# Substitutions in a minibinder against an Imm50 family immunity protein

The target was an Imm50 family immunity protein from *Vibrio parahaemolyticus*. Its site consisted mainly of strand residues and neighboring loops.

Target sequence: MRSLSINIINHELLMKAYGKWPSFHDAEVLSIGLSRQVGSELSSDARVVVNCFTTKTVNEGTVDFETVLDKNYAITFLFRGISNLYIDGFNHQNVIDDIEIDRQGEIFKVVFVSIFGVSSSFTCREIEVVSVRPMSDIQA

Starting 65-residue minibinder: SLELFGLSPEQAAELARELEKHGIDPDSIFDANYFVEIAKDLSGDRFLVRVYRSGELVAEFTIPV

Predicted starting complex, target first:
Amino acid sequence: MRSLSINIINHELLMKAYGKWPSFHDAEVLSIGLSRQVGSELSSDARVVVNCFTTKTVNEGTVDFETVLDKNYAITFLFRGISNLYIDGFNHQNVIDDIEIDRQGEIFKVVFVSIFGVSSSFTCREIEVVSVRPMSDIQA
Amino acid sequence: SLELFGLSPEQAAELARELEKHGIDPDSIFDANYFVEIAKDLSGDRFLVRVYRSGELVAEFTIPV
Repeated sequence: MRSLSINIINHELLMKAYGKWPSFHDAEVLSIGLSRQVGSELSSDARVVVNCFTTKTVNEGTVDFETVLDKNYAITFLFRGISNLYIDGFNHQNVIDDIEIDRQGEIFKVVFVSIFGVSSSFTCREIEVVSVRPMSDIQA
Repeated sequence: SLELFGLSPEQAAELARELEKHGIDPDSIFDANYFVEIAKDLSGDRFLVRVYRSGELVAEFTIPV
């Protein structure tokens, strides 16, 4: 359910870039960073960069129809106060079907639903969209 | 544990070895002063690893996929 977007810090960055809370179908996890949360002995923070794109069809109804990339951004998420962290299968390519976010009281349950490569689930206390950048900007 | 990133035991061992080359104790990298990021390298056959201490980049290396 996408009803949780207003409870995610800086969710408006995604609304501005995509016009809505995007579908993460076929998104790619580009990186995962981990650190311990200061002041918590058993929790950590995770910073995850996700390439999320949309497509559009041009020349519909003709022999020249095709699907082209439309909105193509790298999204940096920060998940704070993580518990029950599971990560498996991080590989050279990590494609997800969705990022499922469900709120149970003051805790978020997050699942990165794998198509192939990384699979992950955890709970956290806070979700922030740190940045949304065109993919062309993340080249070194 | 370095396997927390979902790495294989062989990859975690290689990560540990590279950390030691940079003077970083693999058993202590998850204290509050370190942030460890793993990403695919542009070639696609290695992982790029960046290690920050207190926000400052202190190591950058690759390990095999």

All structures and binding outcomes described here were computed, not measured. Each candidate was built from and compared with the incumbent, the best design up to that point. Residues belong to the binder unless marked as the target's.

## The first binder strand and its surroundings

Y34R, F35Q and K40D together likely disfavored complex formation, by a wide margin. No reliable binding arrangement emerged. Y34 had only grazed the target, but F35 had covered target G33, L34, S35 and R47, and K40 had formed a salt bridge with target E28. Lost aromatic packing and charge repulsion were both plausible causes.

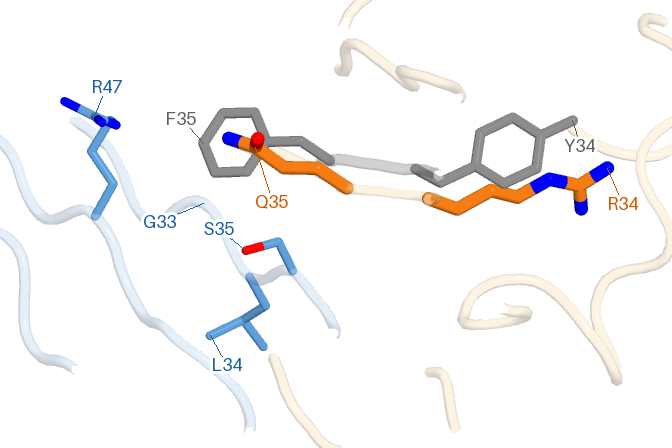
F35Q and Y34R beside target G33, L34, S35 and R47, with old side chains gray, new ones orange and target residues blue. Each close-up shows one of several predicted models, with close polar atoms joined by dashes; the description keeps to bonds found in a majority of the models.

For F30D, L42T and F47Q, the predicted verdict was severe impairment. The candidate could not be placed confidently. F30 had rested against target L34 and R36, and F47 against target F90 and N91, while L42 had no persistent contact. Making both aromatic residues polar probably removed useful packing.

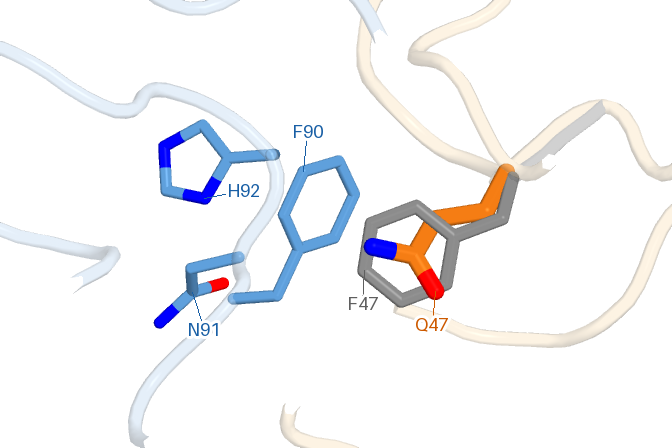
F47Q, overlaid on the incumbent's pose, with target F90, N91 and H92.

When F5M, A39R, G44N and V65Q were modeled, the complex was destabilized. M5 reached target L34 but lost the phenylalanine's contact with target I32. R39 still touched target S31, and N44 made no steady contact. New hydrogen bonds from Q65 to target H92 evidently did not compensate.

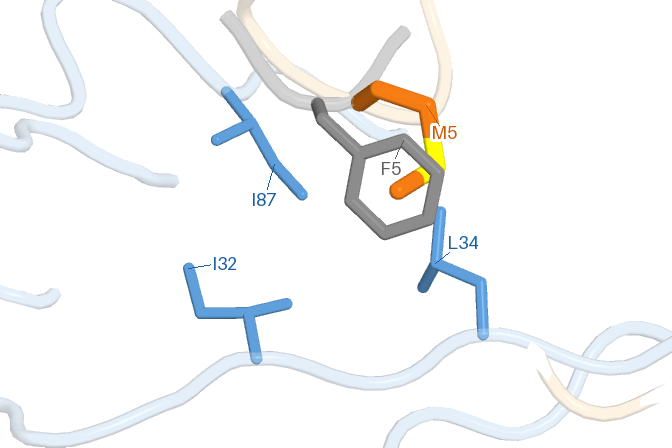
F5M with target I32, L34 and I87.

What E37V did to predicted binding was weaken it sharply. The binder's placement became uncertain. E37 had lain against target S31 and G33 and hydrogen-bonded to the serine, suggesting that a short, nonpolar side chain suited this spot poorly.

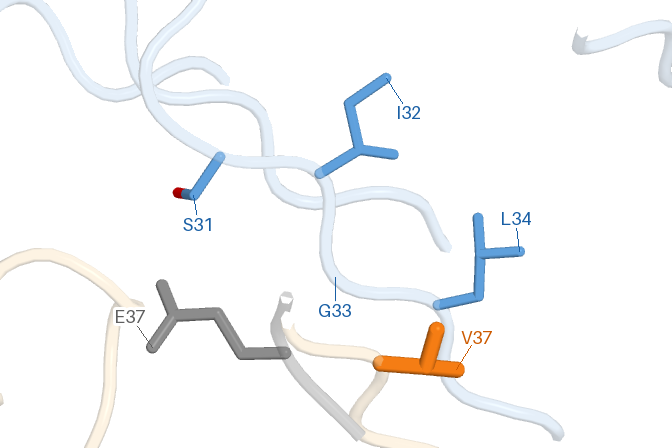
E37V with target S31, I32, G33 and L34.

## Around target S31 and the F90–H92 loop

L15F, D45P and F47L likely favored complex formation, and this candidate became the incumbent. P45 gained packing against target H92, L47 retained contact with target F90 and N91, and F15 stayed off the interface. Elsewhere, K40 exchanged contact with target H92 for a backbone hydrogen bond to target L30, and V65 reached target N91. Longer strand pairing may have helped, although no single substitution could be credited.

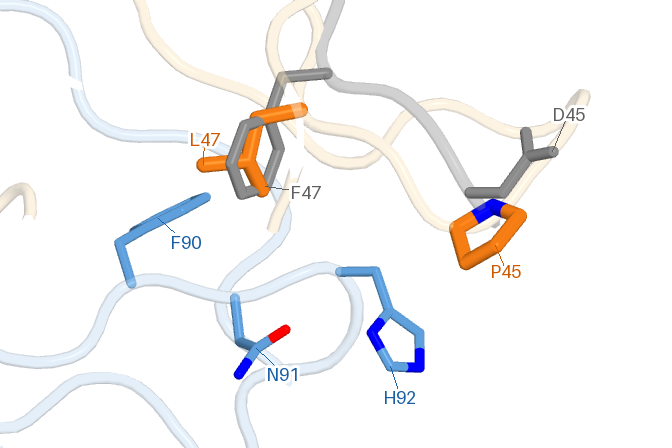
F47L and D45P with target F90, N91 and H92.

With A39D, the computed verdict was a large impairment. D39 still touched target S31, while P45 lost target H92 and K40 gained packing against target L30 and H92. These shifts hardly explained so large an effect; partly burying a carboxylate may have been costly.

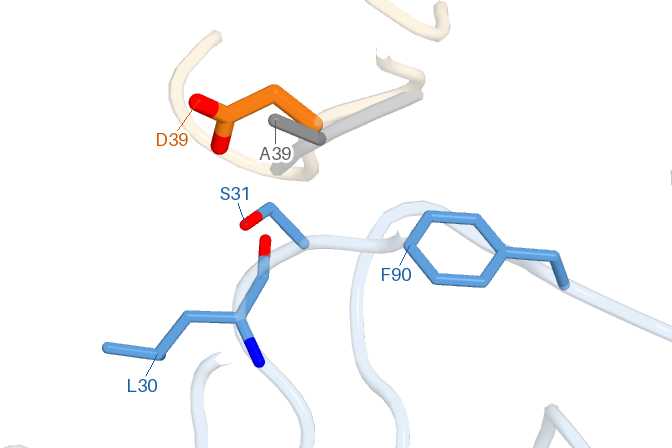
A39D with target L30, S31 and F90.

When A39S was modeled, the complex was essentially unaffected, and the incumbent was retained. Serine kept the contact with target S31, although V65 lost target N91. A small, neutral side chain apparently fitted where aspartate had not.

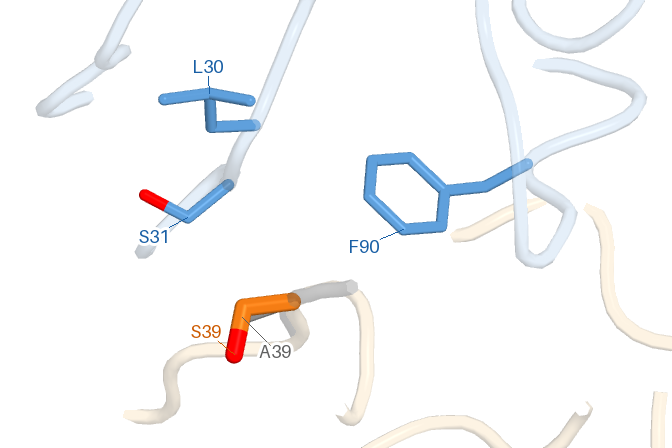
A39S with target L30, S31 and F90.

The predicted effect of F30L, I38M and V65I was to weaken binding greatly. L30 only brushed target R36, where F30 had packed, and I65 kept target H92 but lost target N91. M38 preserved the backbone bond to target I32 and contact with target F90, though methionine may have supported the strand less well than β-branched isoleucine.

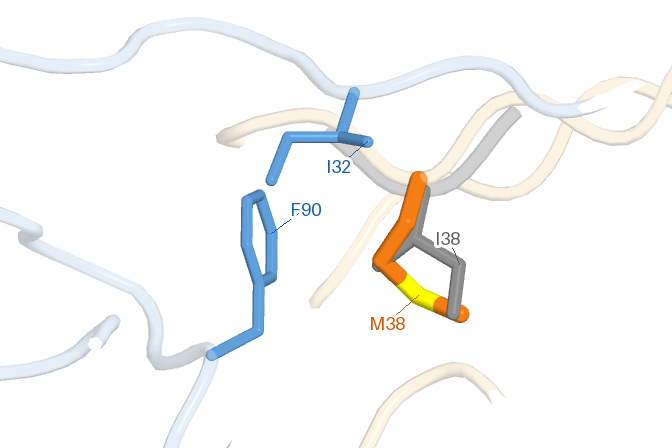
I38M with target I32 and F90.

## Binder loops near target L34 and V38

L4P likely favored complex formation and was carried forward. Proline kept the contact with target L34 and gave up the one with target L85, so contacts did not explain the gain. Its ring may have restrained the binder's N-terminal loop.

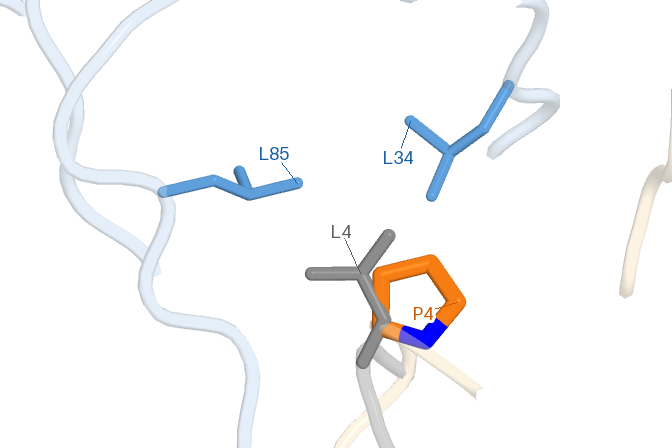
L4P with target L34 and L85.

For A32P, the predicted verdict was impairment. Both residues sat against target V38, leaving the decline unexplained by contacts. Proline's restricted backbone may have fitted this version of the loop poorly.

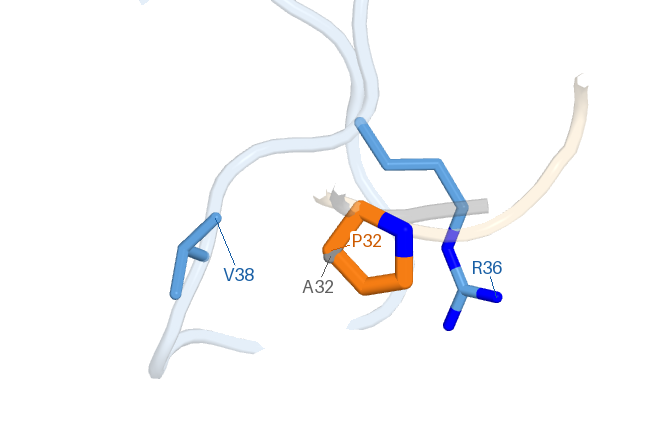
A32P with target R36 and V38.

When P4K, K40R and V65Y were modeled, the complex was strongly destabilized. K4 merely skimmed target L34 and I87, and Y65 lost target N91. R40 kept the salt bridge to target E28 and the backbone bond to target L30, but no longer packed against the glutamate. Poorer packing may have outweighed a backbone bond gained between G6 and target G89.

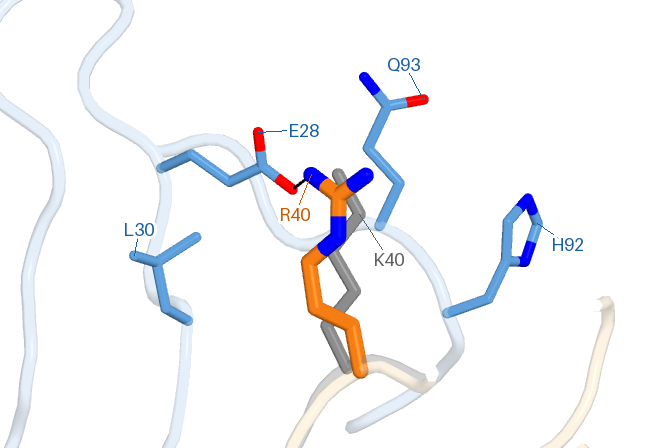
K40R with target E28, L30, H92 and Q93.

## The paired strands and flanking loops

What P4W, E37H, I38E and A39V did to computed binding was weaken it drastically. No dependable pose remained. The replaced residues had contacted target L34, S31, G33 and F90. Putting a charge at position 38, beside the ring of target F90, was one plausible liability among several.

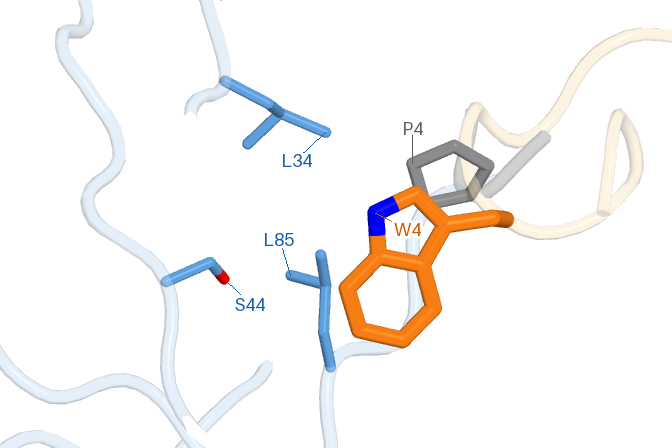
P4W, overlaid on the incumbent's pose, with target L34, S44 and L85.

P4K, Y34L, E37R and A39L likely disfavored complex formation heavily. The placement was too uncertain to assign new contacts. E37 and A39 had both faced target S31, where larger side chains might have caused crowding, and R37 might also have been repelled by nearby target R47.

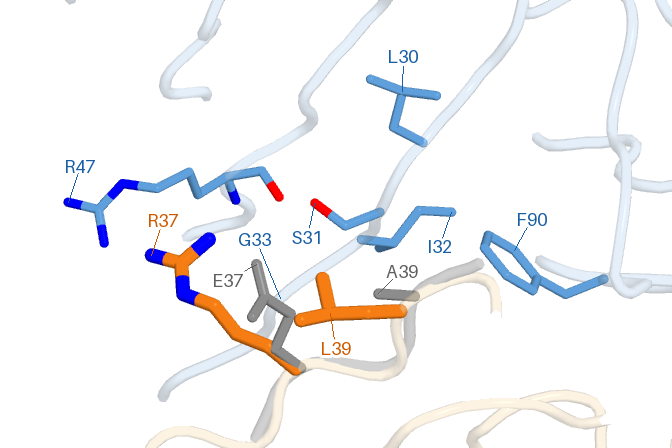
E37R and A39L, overlaid on the incumbent's pose, with target L30–G33, R47 and F90.

With A32D, F35Q and V36S, the modeled verdict was major impairment. D32 still touched target V38, and S36 kept the backbone bond to target L34. Q35 retained target L34 and S35 but lost target G33 and R47, suggesting that glutamine could not replace the broad aromatic face.

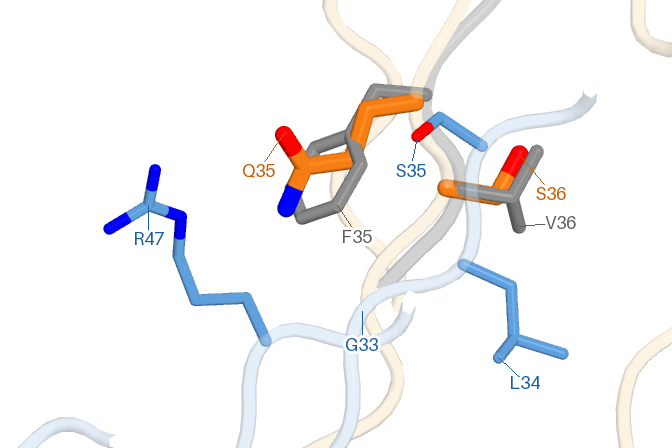
F35Q and V36S with target G33, L34, S35 and R47.

When V36H, E37R, A39V and G44S were modeled, the complex was severely destabilized. It had no well-defined arrangement. V36 had paired with the backbone of target L34, and E37 had hydrogen-bonded to target S31. Every candidate replacing E37 had fared similarly, although only E37V isolated that position.

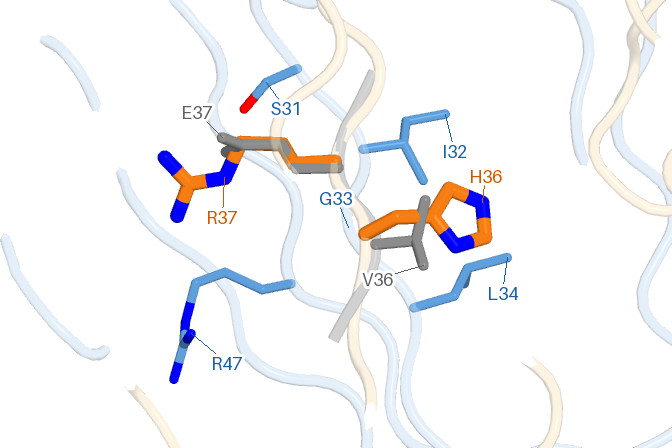
E37R and V36H, overlaid on the incumbent's pose, with target S31–L34 and R47.

The predicted effect of F35L was to weaken binding. Leucine held only target S35, losing target G33, L34 and R47. Hydrophobicity alone therefore seemed insufficient: a flat ring probably better covered the space left open by the target's glycine.

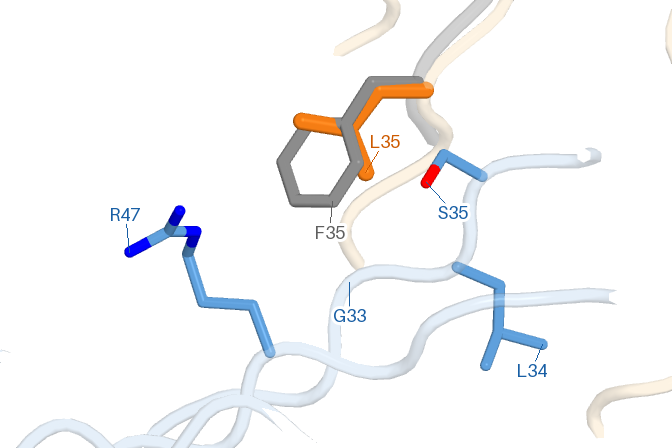
F35L with target G33, L34, S35 and R47.

S1D, D31A, A32P and G44E likely favored complex formation, and all were retained. E44 made a hydrogen bond through its backbone to target H92, P32 stayed against target V38, and D1 and A31 had no persistent contacts. F5 and G6 gained backbone bonds to target F90 and G89, respectively, and L7 packed against target F90, while E37 lost its hydrogen bond to target S31. Closer engagement of the N-terminal loop may have driven the gain. Because A32P alone had been unfavorable, its companions presumably offset or altered its effect.

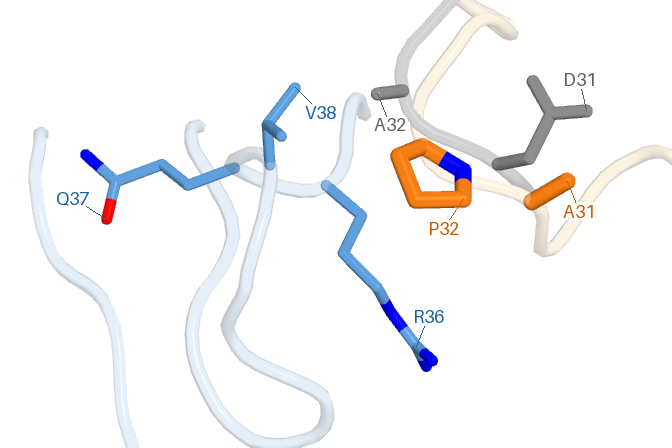
A32P and D31A with target R36, Q37 and V38.

## The complete interface

This last candidate was the best overall, with predicted binding far better than that of the start and a confidently modeled interface. It carried S1D, L4P, L15F, D31A, A32P, G44E, D45P and F47L.

Final sequence: DLEPFGLSPEQAAEFARELEKHGIDPDSIFAPNYFVEIAKDLSEPRLLVRVYRSGELVAEFTIPV

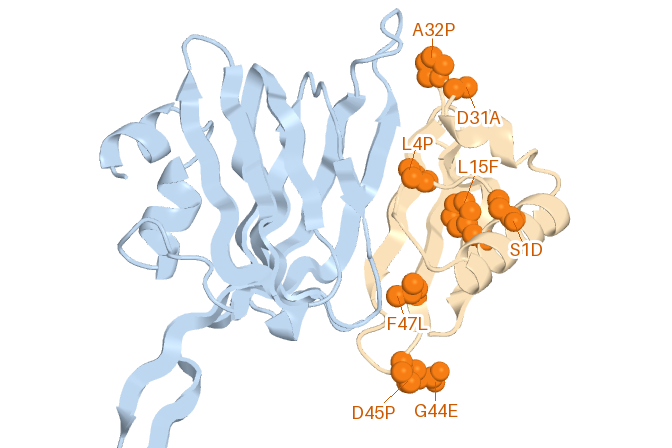
The whole final complex, with the target pale blue, the binder pale orange and side chains that differ from the start as orange spheres.

The predictions favored a binder strand paired through the backbones of V36, I38 and K40 with target L34, I32 and L30. Single substitutions supported an aromatic ring at position 35, a small neutral residue at 39, and glutamate at 37, even though its hydrogen bond did not persist. Combined substitutions suggested, less firmly, isoleucine at 38 against target F90 and lysine at 40 opposite target E28.

Around that strand, the predictions favored proline at 4 and, as parts of groups, phenylalanine at 5 against target I32 and L34, and E44, P45 and L47 near target H92. They argued against removing the ring at 35, placing aspartate at 39, replacing E37, or making several hydrophobic contact residues polar at once.